# Designing a minibinder for an Aeromonas monooxygenase

The target is a monooxygenase from Aeromonas.

Target sequence: MCWSRGSSAMPLAKSITREPGFISKIWTENPHTGEAGGIYLFEDEASALAYAKMHEQRVLAMGASAVQYKLFDVNEPLSRITRGIV

Starting binder: MAKKKGKRGLLDMSYKIDLSKKELRKASKKLAKNADKFFPSEEEAIDAFEEFVAAIRAAGGGITKAEVRQFLAEFERALRKELKKKKKKKQ

Structure prediction before any mutation:
Amino acid sequence: MCWSRGSSAMPLAKSITREPGFISKIWTENPHTGEAGGIYLFEDEASALAYAKMHEQRVLAMGASAVQYKLFDVNEPLSRITRGIV
Amino acid sequence: MAKKKGKRGLLDMSYKIDLSKKELRKASKKLAKNADKFFPSEEEAIDAFEEFVAAIRAAGGGITKAEVRQFLAEFERALRKELKKKKKKKQ
Repeated sequence: MCWSRGSSAMPLAKSITREPGFISKIWTENPHTGEAGGIYLFEDEASALAYAKMHEQRVLAMGASAVQYKLFDVNEPLSRITRGIV
Repeated sequence: MAKKKGKRGLLDMSYKIDLSKKELRKASKKLAKNADKFFPSEEEAIDAFEEFVAAIRAAGGGITKAEVRQFLAEFERALRKELKKKKKKKQ
């Protein structure tokens, strides 16, 4: 066993769910451009920004390039109507 | 539900991951050396690295499922080696 059982079949989803303020992630990718990423929902802007700064440095250390991110407030009433958030 | 006060924040992040297998091995060694800067535990470092390799595969990196496991095993080994070095450093 890989040291512990926590390394079972779904390590990716488990890692992000432990981040402070994390609510959900839509995993994004574009094989035409070689890009990967995500659209993340956090409980507040501060949590989103803290994650963005840390994760940017982390993916750069992993060898990624052209890292970019944007932060948005969510328009919650409209987004609920169209089921973009619950 | 969400509390209000603040609105929930949305993060849209993307990056290019067109690394060759050779570049990925080099990056994994560098990440293992610096893992304590980015992860609170060894298990979280392993989980995050698997996420990254899976993202490379999803972005058309030409990495098979079996190769993902190989990269993970190599990363885990490198990570353990670095942890042993840090225990000995500055003794």

All structures and effects described here come from computation, and none was measured in an experiment.

## 1. Leu11Tyr

Leu11Tyr is predicted to bind more weakly than the starting design. Binder position 11 lies on a strand that pairs with the target's sheet, and its leucine nestles among target Tyr40, Phe42, Tyr51, Ala52, Tyr69 and Leu71. Tyrosine loses Phe42, while neighboring binder Met13 leaves target Ala52 and Glu56 for Val59. The ring may be too bulky for this pocket.

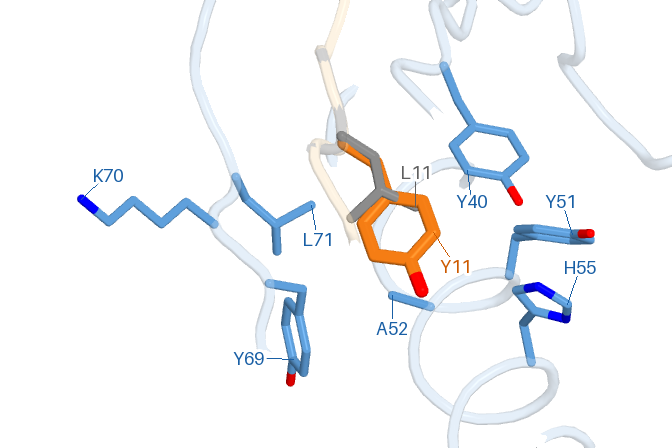
Leu11Tyr near target Tyr40, Tyr51, Tyr69 and Leu71, with the old side chain gray, the new one orange and target residues blue. Only one of the repeated predictions is pictured each time, with dashes for its possible hydrogen bonds; the discussion ignores those that don't recur across predictions.

## 2. Arg80Met

Arg80Met is predicted to be neutral. Neither side chain makes a lasting target contact from the binder's third helix, so the starting sequence remains the working design.

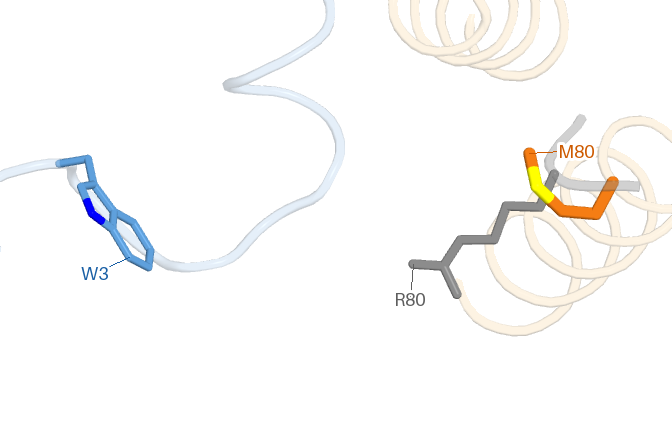
Arg80Met with target Trp3.

## 3. Ala27Leu/Asp47Glu/Glu76Tyr

Ala27Leu/Asp47Glu/Glu76Tyr is expected to hurt. On the binder's second helix, Asp47 touched target Pro11 and formed a salt bridge with Arg18; the longer glutamate does neither. Binder Leu27 still meets target Met62, but its first-helix neighbors Leu31 and Phe38 lose contacts, and binder Tyr76 only grazes the target. Either set of losses could be responsible.

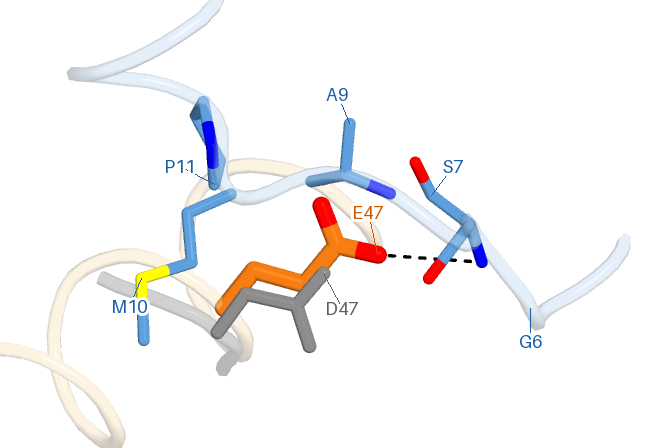
Asp47Glu near target Met10 and Pro11, with the old binder overlaid on the new pose.

## 4. Glu51Trp

Glu51Trp is predicted to bind much more tightly and becomes the working design. The binder's glutamate held a charge against the nonpolar target residues Leu12 and Trp27. Tryptophan keeps those contacts and reaches target Ala36, and its broad ring probably suits this greasy patch far better. Binder Glu44 also gains a hydrogen bond to target Ser15.

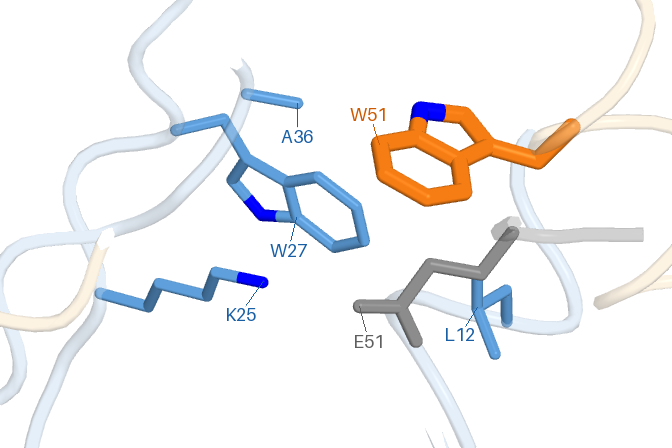
Glu51Trp beside target Leu12, Trp27 and Ala36.

## 5. Phe39Ile/Glu44Asp/Asp47Ser

Phe39Ile/Glu44Asp/Asp47Ser scores far below the working design. The shorter binder Asp44 still hydrogen-bonds to target Ser15 but misses the salt bridge with Arg18, and binder Trp51 loses target Leu12. These losses may outweigh a new hydrogen bond from binder Ser47 to the backbone of target Ser8. Binder Ile39 keeps the contact with target Arg58.

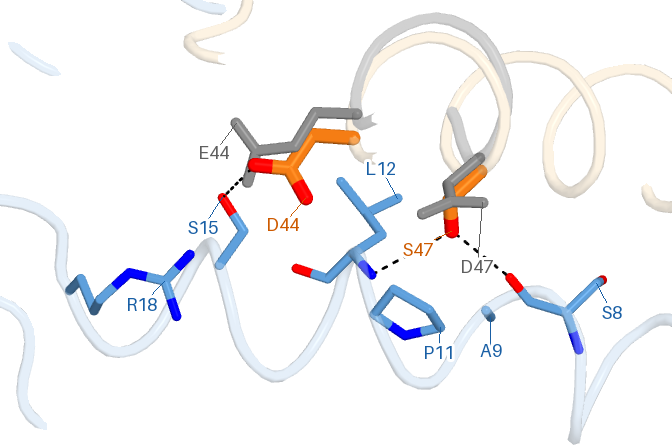
Asp47Ser and Glu44Asp near target Ser8, Pro11, Ser15 and Arg18.

## 6. Ser14Leu/Phe38Val/Ala48Ile

Ser14Leu/Phe38Val/Ala48Ile ranks much worse. Binder Leu14 adds contact with target Glu35, and binder Ile48 with target Arg58 and Met62. However, the smaller Val38 on the binder gives up target Gln57 and a backbone hydrogen bond to Arg58, while binder Glu44 leaves target Ser15. The added bulk may disturb how the helices sit.

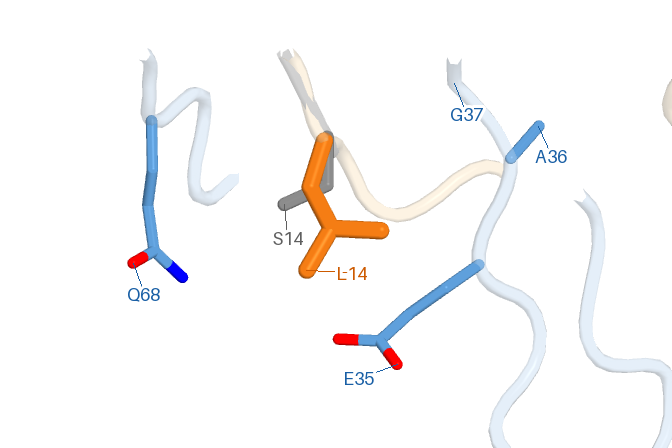
Ser14Leu with target Glu35 and Gln68.

## 7. Lys7Arg/Arg8Phe/Lys16Tyr

Lys7Arg/Arg8Phe/Lys16Tyr is predicted to be deleterious. In the loop before the binder's strand, Arg7 gains a salt bridge with target Asp73. Binder Phe8 finds nonpolar company in target Ile23, Leu41 and Ile85, but sacrifices the salt bridge to Glu76 and a backbone hydrogen bond to Val74, a plausible cost. Binder Tyr16 adds target Thr33, while binder Trp51 loses target Ala36.

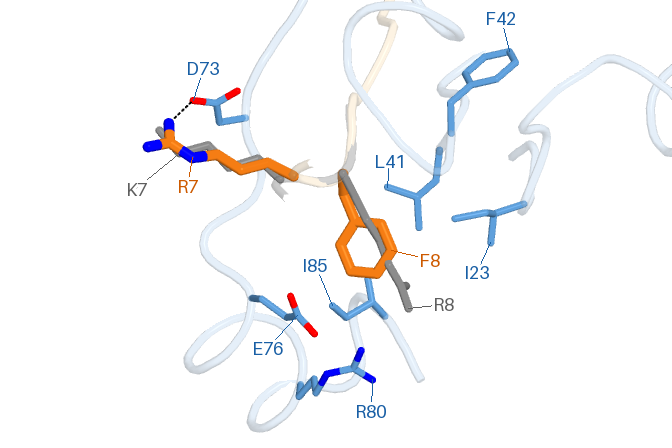
Arg8Phe and Lys7Arg near target Ile23, Leu41, Asp73 and Glu76.

## 8. Ile17Leu/Leu19Ile/Trp51Tyr

Ile17Leu/Leu19Ile/Trp51Tyr scores level with the working design and is not kept. Binder Tyr51 still covers target Leu12 and Trp27, trading Ala36 for Ala9, which suggests that another aromatic ring can serve here. In the binder's loop, Leu17 retains the backbone bond to target Gly34, and Ile19 stays against target Gly63.

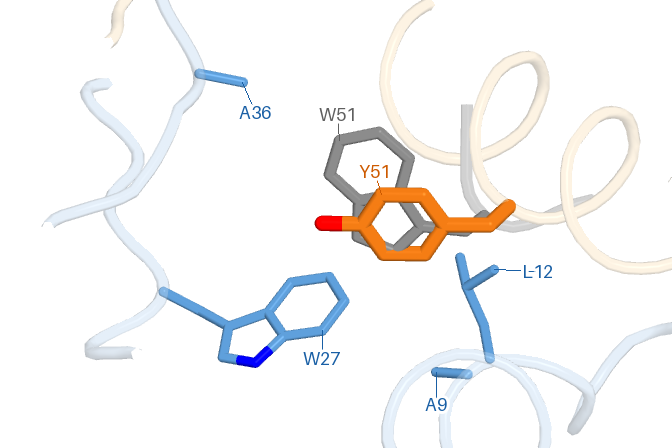
Trp51Tyr beside target Ala9, Leu12, Trp27 and Ala36.

## 9. Leu11Lys

Leu11Lys is predicted to bind far more weakly. The binder's lysine keeps the backbone bond to target Tyr40 and touches Tyr51 but, like tyrosine earlier, loses Phe42. Placing a charge in this largely nonpolar pocket is probably an additional, heavy cost.

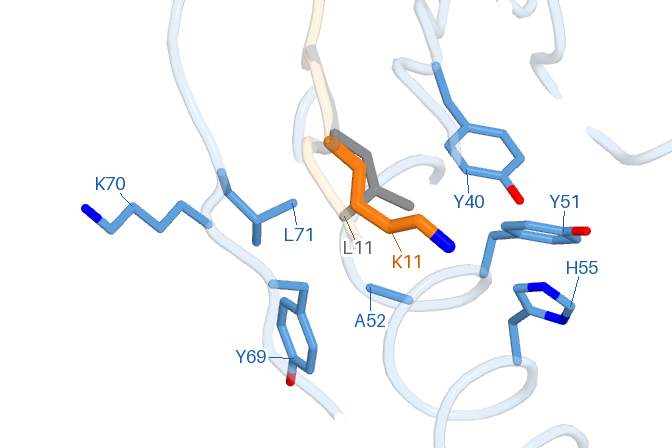
Leu11Lys among target Tyr40, Tyr51, Tyr69 and Leu71.

## 10. Tyr15Ile/Lys16Thr/Phe38Asp

Tyr15Ile/Lys16Thr/Phe38Asp is expected to hurt badly. On the binder's strand, Ile15 keeps target Val59 and Val67 but no longer covers Ala36, Gly37 or Ala64. Binder Asp38 loses the phenylalanine's whole hold on the target helix at Gln57, Arg58 and Ala61. Extra hydrogen bonds from binder Thr16 apparently cannot offset the loss of both rings.

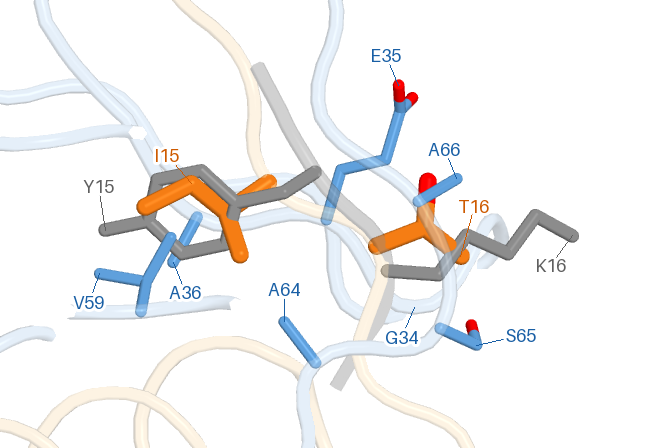
Tyr15Ile and Lys16Thr near target Ala36, Val59, Ala64 and Ser65.

## 11. Ile17Met/Glu44Trp/Phe52Trp

Ile17Met/Glu44Trp/Phe52Trp ranks far worse. Binder Trp44 lies against target Pro11, Lys14 and Ser15, without the glutamate's hydrogen bond or its salt bridge to Arg18. Binder Trp52 keeps target Met62 but swaps Gly63 and Ala64 for Val59, and binder Met17 moves from target Ala36 to Ala64. Lost polar contacts and crowding could both contribute.

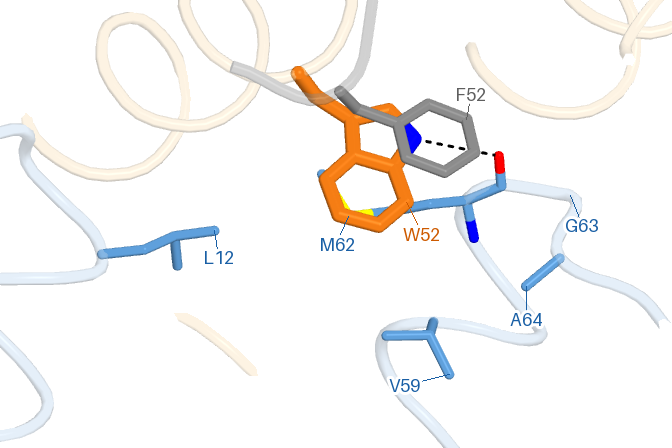
Phe52Trp near target Val59, Met62, Gly63 and Ala64.

## 12. Tyr15Phe

Tyr15Phe makes no appreciable predicted difference, so tyrosine stays. The binder's phenylalanine touches the same target residues, Ala36, Gly37, Val59, Ala64 and Val67, implying that the hydroxyl adds little to the ring.

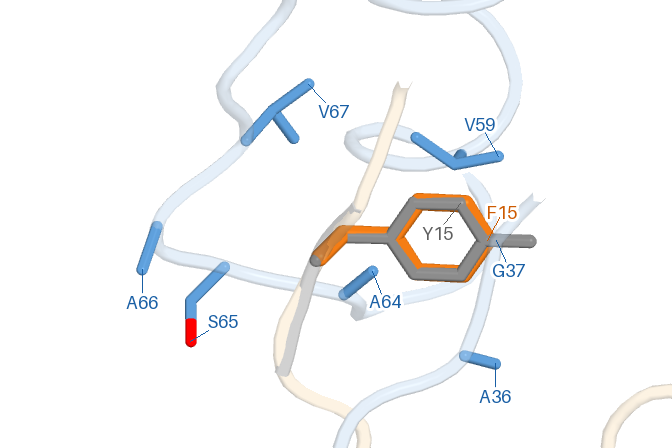
Tyr15Phe among target Ala36, Val59, Ala64 and Val67.

## 13. Lys7Arg

Lys7Arg alone ranks about even and is not adopted. Either positive binder side chain rests against target Asp73. This suggests that the drop in candidate 7 involved its other mutations.

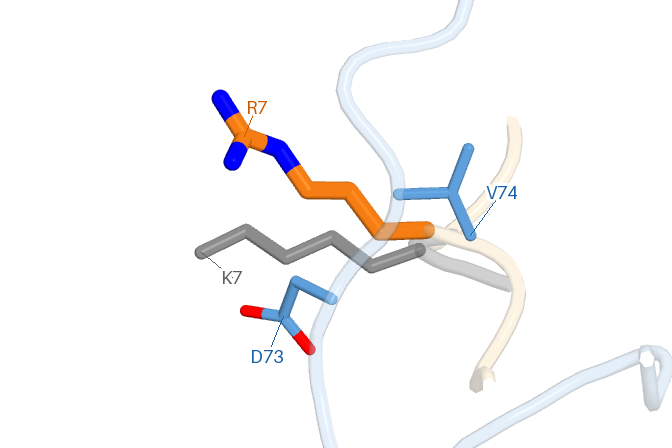
Lys7Arg beside target Asp73 and Val74.

## 14. Leu11Lys/Met13Val/Asp47Glu

Leu11Lys/Met13Val/Asp47Glu is predicted to be strongly deleterious. The binder shifts: its Lys11 and Val13 make backbone bonds to target Lys70 and Gln68, the former partners of binder positions 12 and 14. The strand seems to have slipped out of register, leaving the pockets that held leucine and methionine. Binder Glu47 only brushes target Pro11.

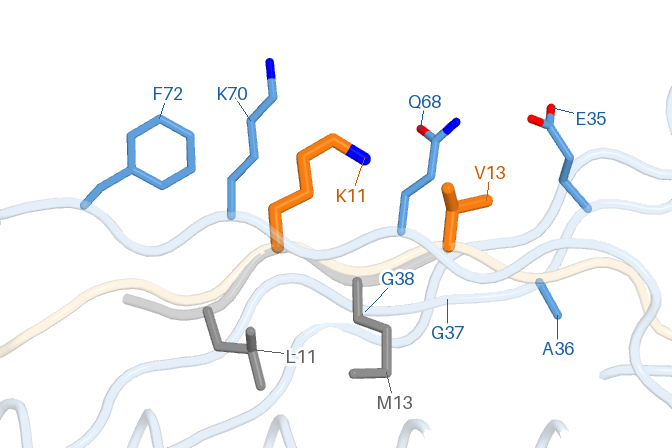
Leu11Lys and Met13Val near target Glu35, Gln68 and Lys70.

## 15. Met13Arg

Met13Arg scores well below the working design, a large drop. The binder's methionine fitted among target Ala52, His55, Glu56 and Tyr69. Arginine hydrogen-bonds to target Tyr40 and His55, but loses Ala52 and Glu56 and brings its charge close to target Lys25. Burial and repulsion probably outweigh the new bonds.

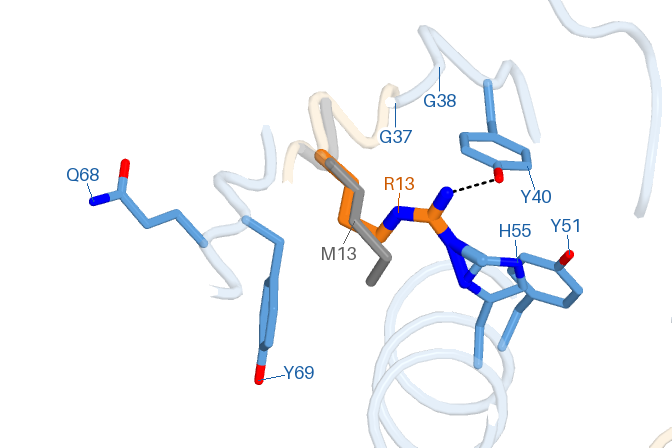
Met13Arg with target Tyr40, His55 and Tyr69.

## 16. Lys7Gly/Tyr15Phe/Lys16Pro

Lys7Gly/Tyr15Phe/Lys16Pro is predicted to weaken binding. Binder Gly7 loses target Asp73, and binder Pro16, which has no backbone NH, loses the hydrogen bond to target Ser65. Since Tyr15Phe was neutral alone, these two are the likelier causes.

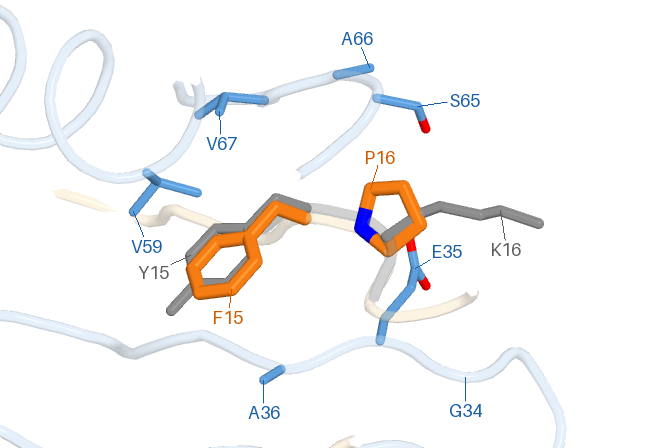
Tyr15Phe and Lys16Pro near target Ala36, Ser65 and Ala66.

## 17. Lys4Asp

Lys4Asp is expected to have little effect and is left out. This position in the binder's opening loop has no stable target contact with either charge.

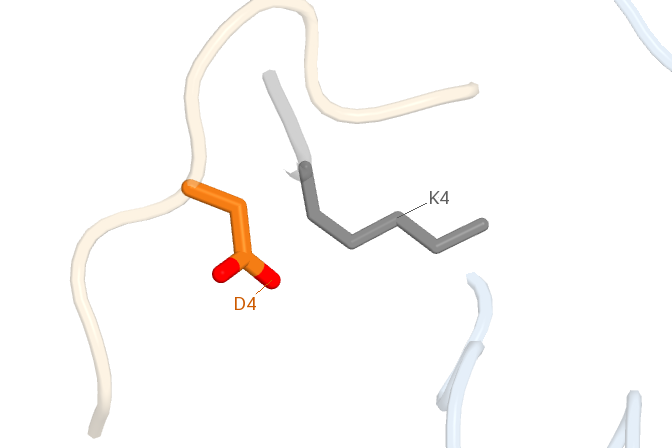
Lys4Asp, with the old binder overlaid on the new pose and no target residue close enough to draw.

## 18. Asp12Arg/Ile17Val/Phe39Ile

Asp12Arg/Ile17Val/Phe39Ile ranks worse. The three binder positions keep their respective target partners: Lys70, Gly34 and Ala36, and Arg58. Elsewhere, binder Glu44 leaves target Ser15 and binder Phe38 loses its backbone bond to target Arg58, though other contacts appear. No clear cause emerges.

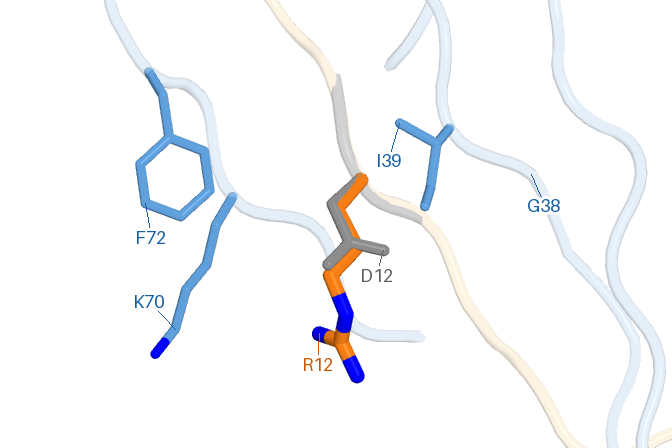
Asp12Arg near target Ile39, Lys70 and Phe72.

## 19. Lys16Ser/Phe38Tyr/Phe49Met

Lys16Ser/Phe38Tyr/Phe49Met is expected to help and becomes the working design. Binder Ser16 keeps the backbone bond to target Ser65 while shedding contact with Glu35 and Ala66, and neighboring binder Ile17 settles against target Gly34. Binder Tyr38 preserves the phenylalanine's contacts, and binder Met49 remains at the fringe of target Met62. These small changes do not explain the gain or single out a mutation.

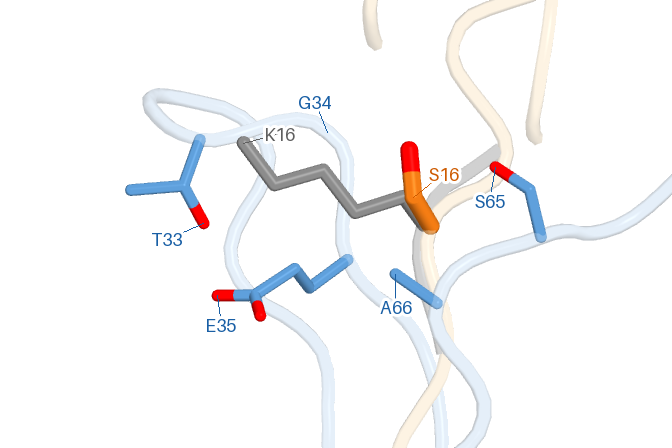
Lys16Ser near target Glu35, Ser65 and Ala66.

## What this target wants from a binder

The best design combines Lys16Ser/Phe38Tyr/Phe49Met with Glu51Trp. It ranks far above the start, with a confidently predicted interface.

Final binder: MAKKKGKRGLLDMSYSIDLSKKELRKASKKLAKNADKYFPSEEEAIDAMEWFVAAIRAAGGGITKAEVRQFLAEFERALRKELKKKKKKKQ

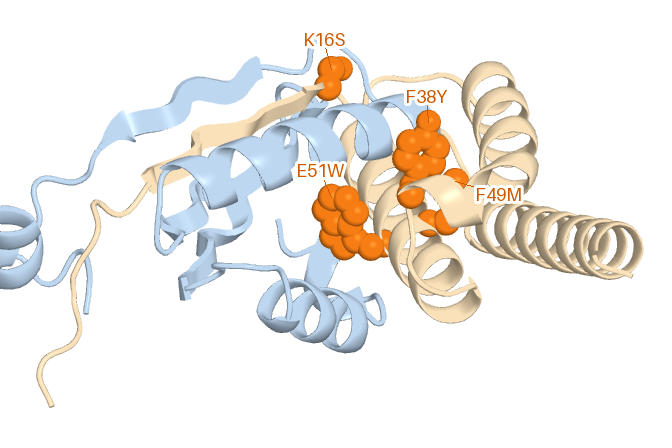
The final complex, with the target pale blue, the binder pale orange and side chains that differ from the start as orange spheres.

The predictions favor a binder strand, spanning positions 9 to 16, that hydrogen-bonds to target strands on both sides. Its pocket-facing side chains do best as leucine at 11, flexible and nonpolar methionine at 13, and tyrosine or phenylalanine at 15. Charges at 11 or 13 are strongly disfavored, and tyrosine at 11 is also costly. Proline in the strand looks best avoided.

On the binder's helices, the clearest predicted gain comes from an aromatic ring at 51 against target Leu12 and Trp27. Evidence from combined mutations, which is less certain, favors a ring at 38 beside target Arg58 and Ala61, and keeping Phe52 against target Met62. It also supports retaining binder Arg8 near target Glu76 and binder Glu44 near target Ser15 and Arg18. Adding bulk or hydrogen bonds at the expense of these contacts is not expected to pay.